# Redesigning a nanobody against a phage ABA sandwich protein

The target is a phage ABA sandwich domain-containing protein. Its binding site combines part of a helix near the N-terminus with neighboring strands and loops, and the binder is a 126-residue nanobody.

Target sequence: MTEELVTLETAKLLKEKGFNERKYLIDVSTLNHCYKYLSVPPQSVAQKWLRETKNIHICVYNCACGYGYEISKADNGTHITSSVYEGPNDGGKWDVYEDALEAGLQEALKLI

Starting nanobody: QVQLVESGGGLVQAGGSLRLSCAASGRTSHILVMGWYRQAPGKQRELVAAINFFDGTDYGDFVKGRFTISRGNAKNTVYLQMNSLSVEDTAVYYCAALDLPSLLESGGENFKFAYWGQGTQVTVSS

This is the structural model for those sequences.
């Protein structure tokens, strides 16, 4: 069993928002010996970073239509947004837990 | 797992043009690079063109500016525009991809494409 890494697009957003963990650096240049490095952490590490450094808590929930997410303030639980606002129905849009978490991560990164 | 499907091959006269397409499906969110290789009968497979996640490109020496690799906007599709074709370009053209999980399994030192399409025949007549 392997940990799910954030997508390459989420990794770009993380970098833009100040995520700078050297442990997860990957050489993504692959061509022309142009060394470009991108930090591609597990989803859980991105979640923790948002919670601890940006006061953003992401919760994945299960419901009749699939998994969804909620975003709140980490220090007091104040609701910020959720997949419910993106429609339809109960906000459960994803059949796979990690897909909902990925969407939550990307939305959270846009808020900061 | 990533699946690659090529299209656009066929018969063309020397001096002509063809455009190849390759669509990636499956687990495409970690694709680092996609590219084209070719293999003529009795020859080794050789790099034609490649494009990475940051739109950096690389071409085989024999291309000499005749071919251009590009990426579709919102899709995991790459194109190979082939101009000024000659009989020497006759080969089976394969789409290939490398994703992050496969790179990590190899230890990151030996760059090798991990996924390959079935190939599309390009035949250039004189």
């Amino acid at each position: 069993m392997t940990e799910e890494l954030v997508t390459l697009e989420t990794a770009k957003l993380l970098k833009e928002k100040g995520f700078n963990e050297r442990k997860y650096l990957i050489d993504v240049s692959t061509l022309n010996h142009c060394y470009k490095y991108l930090s591609v952490p597990p989803q859980s590490v991105a979640q923790k970073w948002l919670r601890e450094t940006k006061n953003i808590h992401i919760c994945v929930y299960n419901c009749a239509c699939g998994y969804g997410y909620e975003i709140s303030k980490a220090d007091n639980g104040t609701h910020i947004t959720s997949s419910v606002y993106e429609g339809p129905n109960d906000g459960g849009k994803w059949d796979v837990y990690e897909d909902a978490l990925e969407a939550g991560l990307q939305e959270a990164l846009k808020l900061i | 797992q990533v699946q690659l499907v090529e299209s656009g091959g066929g018969l063309v006269q020397a001096g002509g043009s063809l455009r190849l397409s390759c669509a990636a499906s499956g687990r495409t969110s970690h694709i680092l690079v996609m590219g084209w290789y070719r293999q003529a009968p009795g020859k080794q497979r050789e790099l034609v063109a490649a494009i990475n996640f940051f739109d950096g490109t690389d071409y085989g020496d024999f291309v000499k500016g005749r071919f251009t690799i590009s990426r579709g906007n919102a899709k995991n599709t790459v194109y190979l525009q082939m101009n000024s074709l000659s009989v020497e370009d006759t080969a089976v053209y394969y789409c290939a991809a490398l994703d992050l999980p496969s790179l990590l399994e190899s230890g990151g030192e030996n760059f090798k494409f991990a996924y390959w399409g079935q190939g599309t025949q390009v035949t250039v007549s004189s």

Every structure and outcome here comes from a structural model, so the effects are plausible predictions that no experiment has checked. Numbering is sequential along each chain, and residues belong to the nanobody unless marked as the target's.

At the start, CDR1 lies along target residues Glu4 to Leu8. CDR2 places Phe53 on the helix and Phe54 nearby, while CDR3 contributes Leu100 and Phe111. Each mutant is made from the working design, the best so far, and its replacements are discarded unless stated otherwise.

1. Asn52Val/Asp58Tyr is far less likely to bind, by the model. Both original CDR2 residues only graze the target stretch from Val28 to Asn32. The mutant cannot be placed on the target with confidence, so its contacts offer no explanation.

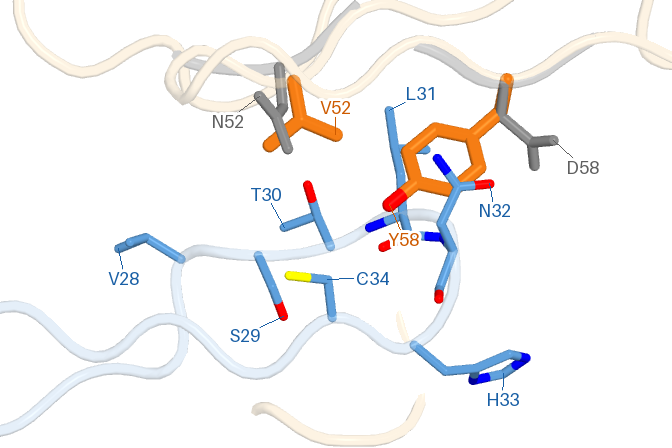
Asn52Val/Asp58Tyr laid onto the earlier pose beside target Val28 to Cys34, with old side chains gray, new ones orange and target residues blue. Here and below, any dashes link polar atoms that lie close in one sampled model; the description keeps to bonds found in a majority of the models.

2. Phe54Ile is predicted to bind more weakly. The phenyl ring rests on target Val28 and Lys36, whereas isoleucine meets target Tyr35 instead. Leu32 also loses target Val28, suggesting that the broad ring helps organize the packing around that valine.

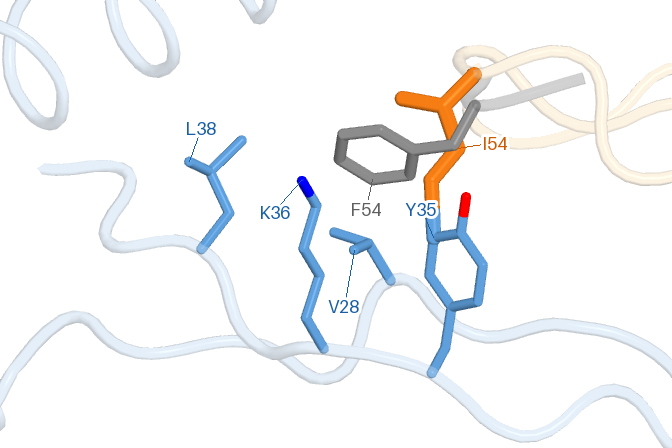
Phe54Ile with target Val28, Tyr35, Lys36 and Leu38.

3. His30Trp raises predicted affinity and joins the working design. In CDR1, histidine lies against target Leu5, Val6 and Thr7, hydrogen-bonding to the backbone of the first two. Tryptophan keeps the bond to target Val6 and covers target Glu4, Val6 and Thr7. Its larger ring probably suits this stretch by adding surface while still offering a hydrogen-bond donor.

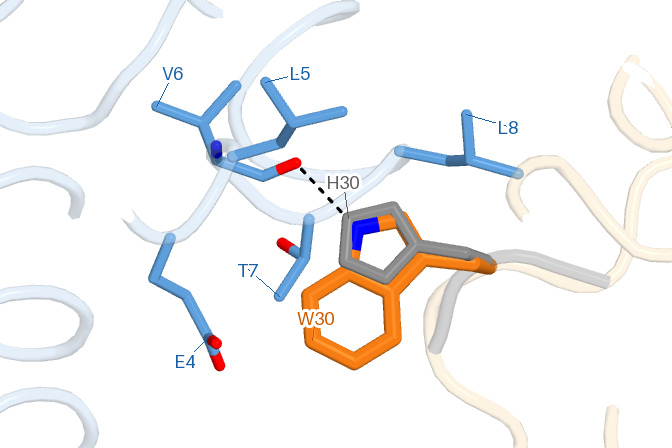
His30Trp along target Glu4 to Leu8.

4. Trp30Tyr/Phe53Tyr is predicted to be harmful. Tyr30 gives up target Glu4 and bonds to the backbone of target Leu5 instead of Val6. Phe53 lies across target Leu8, Glu9 and Lys12, while Tyr53 keeps only the leucine packing and hydrogen-bonds to the glutamate. The nanobody's Lys75 also ends up near the like-charged target Lys12. Any of these could contribute.

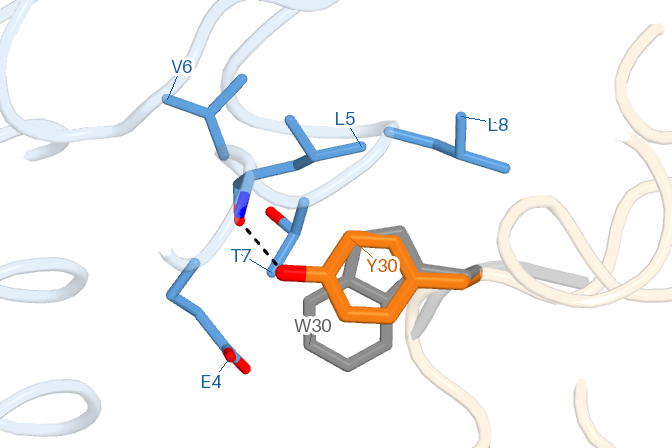
Trp30Tyr along target Glu4 to Leu8.

5. Asn110Tyr is predicted to be harmless but no improvement. The CDR3 asparagine hardly reaches target Asp27, whereas tyrosine hydrogen-bonds to it and leans on target Thr30. Extra contacts do not necessarily make a better design.

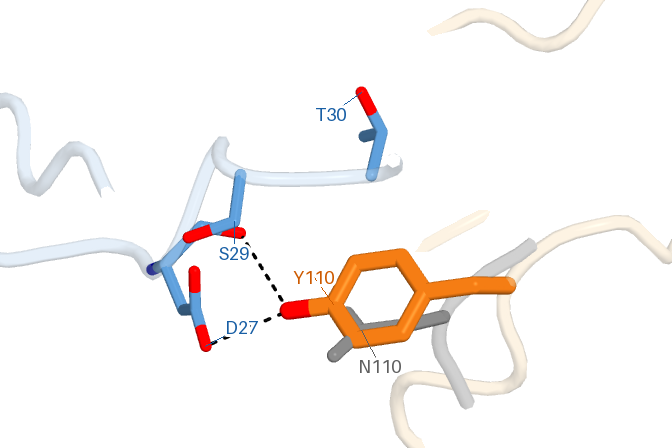
Asn110Tyr with target Asp27, Ser29 and Thr30.

6. With Phe53Val/Phe54Leu, predicted affinity falls. Val53 retains only target Leu8, and Leu54 keeps target Val28 and Leu38 while trading target Tyr35 for Lys15. CDR1 also loses the salt bridge from Arg27 to target Glu4 and the backbone bond from Ser29 to target Leu8. The two rings may help seat the neighboring loop as well as their own.

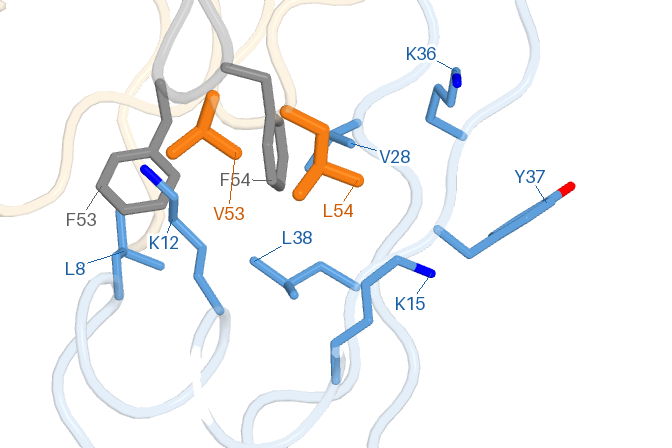
Phe53Val/Phe54Leu with target Leu8, Lys12, Lys15, Val28 and Leu38.

7. Arg27Gly/Phe111Ser is less likely to bind, by the model. Glycine cannot make the salt bridge to target Glu4, and Trp30 loses that residue too. Phe111 sits against target Thr30 in the working design, while serine merely brushes target Leu31. Both replacements remove interactions, so the cost cannot be assigned to either.

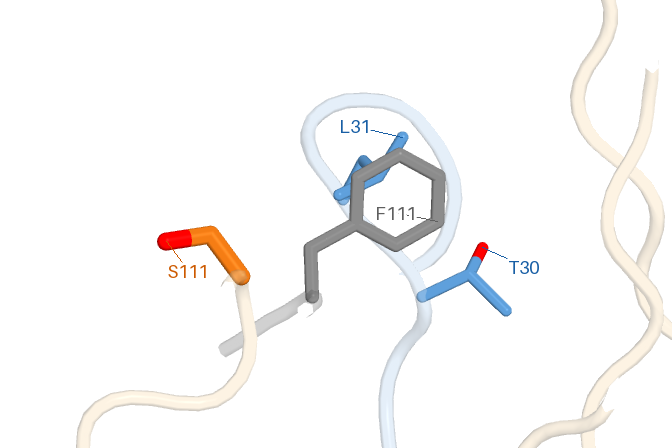
Phe111Ser with target Thr30 and Leu31.

8. Ser29Ile/Leu103Tyr is predicted to bind much more weakly. Ser29 nestles against target Thr7 and makes a backbone-to-backbone hydrogen bond with target Leu8. Isoleucine loses both, and the Arg27 salt bridge and Trp30 hydrogen bond also disappear. Tyr103 engages target Ile26 and Asp27, which leucine only skims, so crowding at position 29 seems the likelier cause.

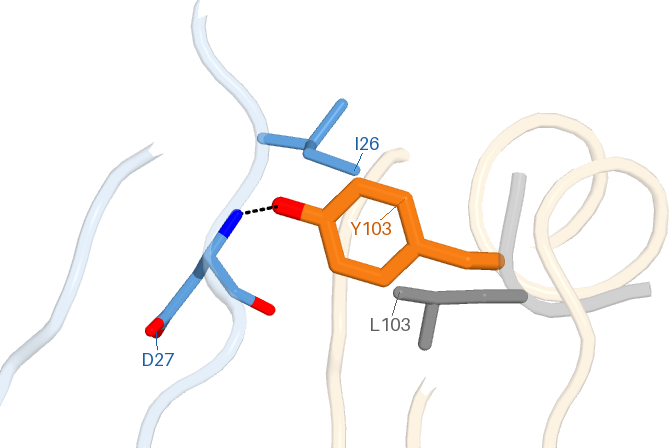
Leu103Tyr with target Ile26 and Asp27.

9. Phe54Leu/Leu103Phe lowers predicted affinity. The pose shifts, and position 54 leaves target Val28, Tyr35 and Leu38 for target Lys12 and Asn32. Phe103 makes only a glancing contact with target Asp27, apparently too little to offset the lost hydrophobic packing.

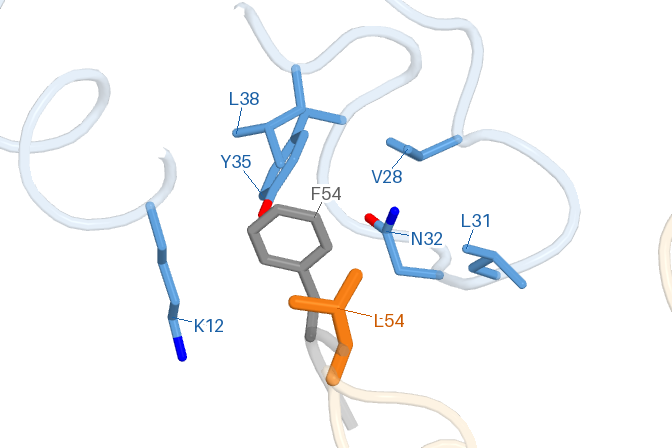
Phe54Leu with target Lys12, Val28, Asn32, Tyr35 and Leu38.

10. Val33Leu/Phe111Lys is predicted to bind more tightly, and both replacements enter the working design. Position 33 touches target Leu31 before and after. Position 111 exchanges packing on target Thr30 for a salt bridge with target Asp27 and hydrogen bonds to the side chain and backbone of target Ser29. Asn52 and Asp58 gain hydrogen bonds to the same loop. Lysine's fit with this acidic, polar patch is the likely reason, although it is not tested alone.

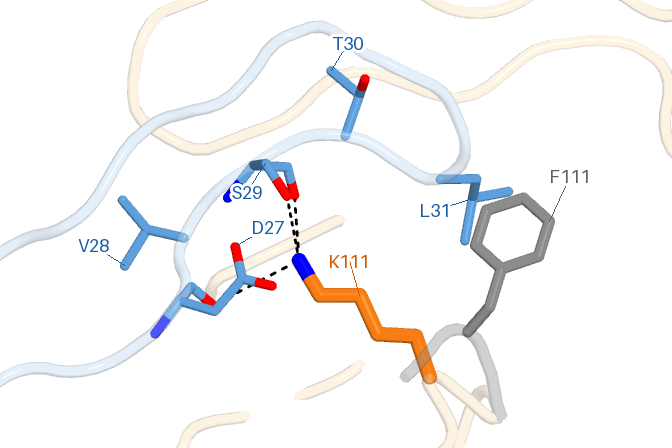
Phe111Lys beside target Asp27 to Leu31, with the old binder laid onto the new pose.

11. Phe54Gln/Lys111Asn is predicted to be harmful. Phe54 now fits among target Lys12, Val28, Lys36 and Leu38, and polar glutamine retains just a trace of contact with target Lys36. Asparagine, shorter than lysine and uncharged, loses the links to target Asp27 and Ser29. Both losses plausibly matter.

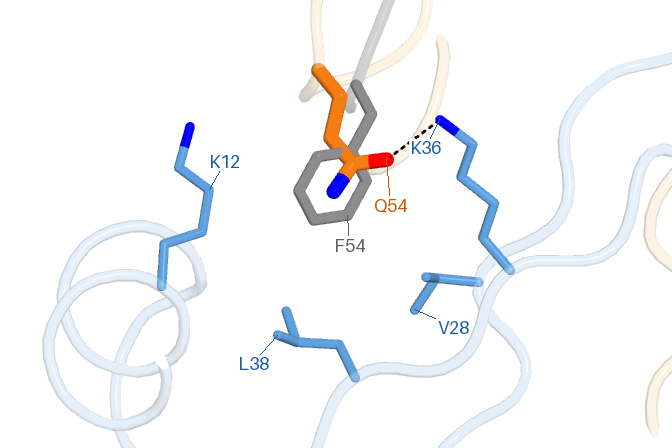
Phe54Gln with target Lys12, Val28, Lys36 and Leu38.

12. With Arg27Tyr/Ser29Met, predicted affinity falls sharply. Tyrosine loses the salt bridge to target Glu4 and finds no stable partner, while methionine preserves serine's contacts. Mutant 7 loses the same bridge at less cost, so the contacts do not fully explain this drop.

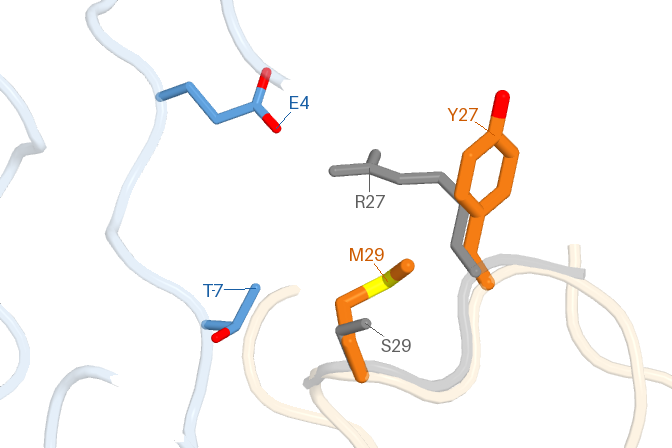
Arg27Tyr/Ser29Met with target Glu4 and Thr7.

13. Ser29Thr/Leu104Ile is far less likely to bind, by the model. Threonine still touches target Thr7 but loses the backbone bond to target Leu8. Position 104 gives up only faint contacts with target Leu5 and Ile26. Even one extra methyl group at position 29 may hold the two backbones apart.

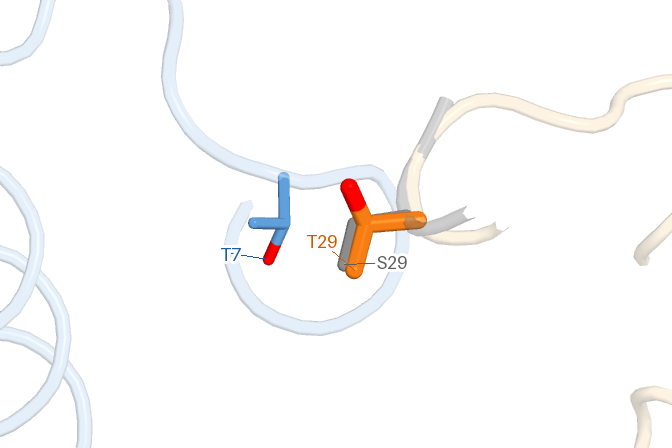
Ser29Thr beside target Thr7.

14. Gly56Leu leaves predicted affinity about unchanged. Glycine skims target Thr30, and leucine extends toward target Cys34 and Lys36 without settling against them. This CDR2 position appears to lie at a tolerant edge of the interface.

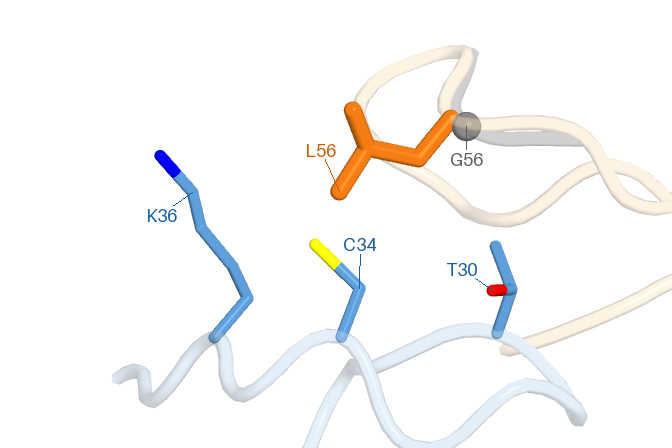
Gly56Leu with target Thr30, Cys34 and Lys36.

15. Ser29Gln/Leu100Trp is predicted to be very harmful. In the working design, Ser29 lies close against target Thr7 and Leu8, and Leu100 fits among target Leu5, Ile26 and Val40. The mutant has no reliable pose. Either larger side chain might overfill its space, but there are no new contacts to confirm this.

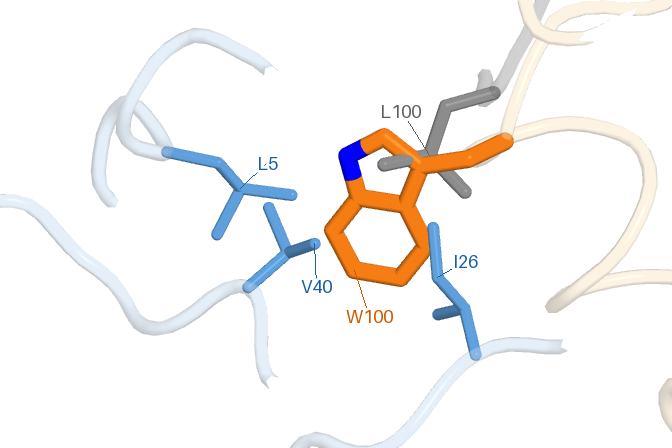
Leu100Trp with target Leu5, Ile26 and Val40.

16. Asn52Thr/Phe53Lys is predicted to bind far more weakly. Threonine stays against target Thr30 but lacks asparagine's hydrogen bond to the backbone of target Val28. Lys53 keeps target Leu8 while losing target Glu9 and Lys12, and a salt bridge from Lys75 to target Glu9 also goes. A flexible, charged chain is probably a poor substitute for a flat ring on this helix.

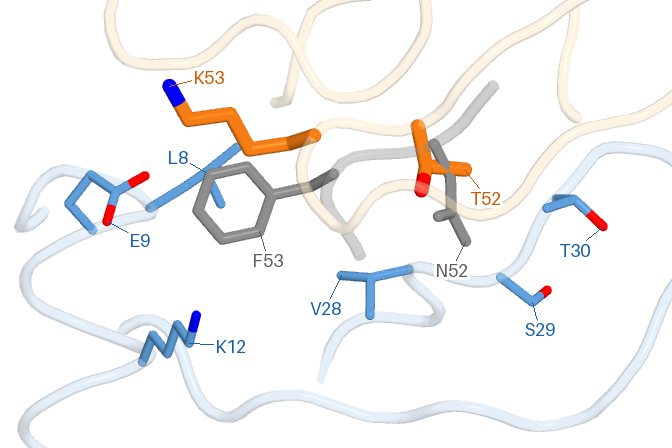
Asn52Thr/Phe53Lys with target Leu8, Glu9, Lys12 and Val28 to Thr30.

17. Ser29Gly/Leu103Tyr is predicted to be helpful and becomes the working design. Glycine gives up the packing on target Thr7 but keeps the backbone bond to target Leu8, and Trp30 adds a bond to the backbone of target Leu5. Tyr103 rests on target Ile26, which leucine scarcely reaches. Mutant 8 also carries Tyr103, so the contrast suggests that size at position 29 matters, although the two have different parents.

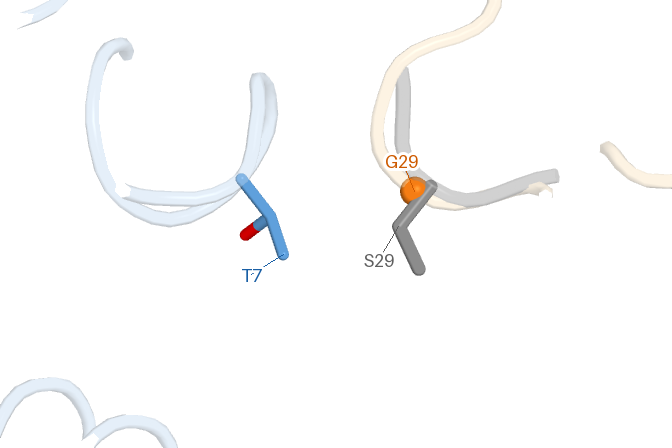
Ser29Gly beside target Thr7.

18. Tyr103Phe is predicted to be harmless but brings no gain, so tyrosine stays. Phenylalanine keeps the contact with target Ile26 and also lies against target Asp27, suggesting that the hydroxyl contributes little.

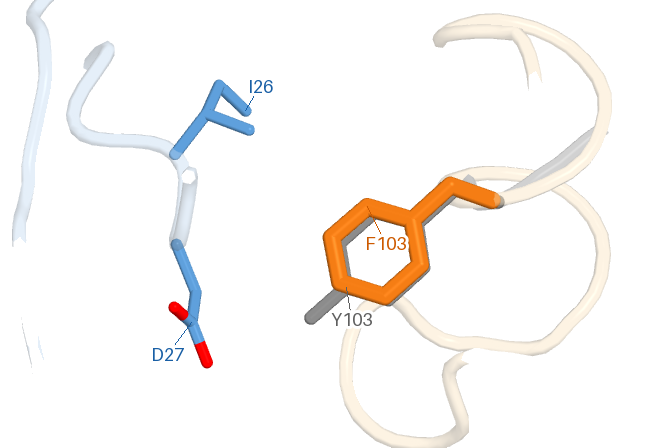
Tyr103Phe with target Ile26 and Asp27.

The best design is mutant 17, which carries Ser29Gly/His30Trp/Val33Leu/Leu103Tyr/Phe111Lys relative to the start. By the model, it is far more likely to bind than the starting nanobody, and its interface is predicted with confidence.

Final sequence: QVQLVESGGGLVQAGGSLRLSCAASGRTGWILLMGWYRQAPGKQRELVAAINFFDGTDYGDFVKGRFTISRGNAKNTVYLQMNSLSVEDTAVYYCAALDLPSYLESGGENKKFAYWGQGTQVTVSS

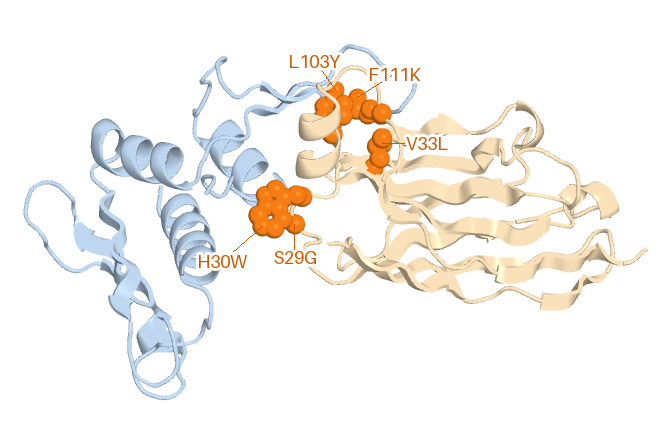
The final complex, with the target pale blue, the nanobody pale orange and side chains that differ from the start as orange spheres.

So what does this target want from a binder? Along target Glu4 to Leu8, the predictions favor a close-fitting CDR1: Arg27 for the salt bridge, a tiny residue at 29 for backbone pairing, and Trp30 for broad packing with hydrogen bonding. They also favor phenylalanines at 53 and 54, covering the helix and the patch around target Val28, and leucine at 100 against target Leu5, Ile26 and Val40.

From target Asp27 to Asn32, the predictions favor polar partners in Lys111, Asn52 and Asp58, with hydrophobic residues such as Leu33 around target Leu31. Tyrosine and phenylalanine serve about equally at 103, and the larger residues tried at 56 and 110 add nothing.

The model disfavors designs that remove the CDR2 rings or the positive charges at 27 and 111. Above all, it argues against bulk at 29: every mutant that enlarges this residue fares far worse, though each also carries a second replacement.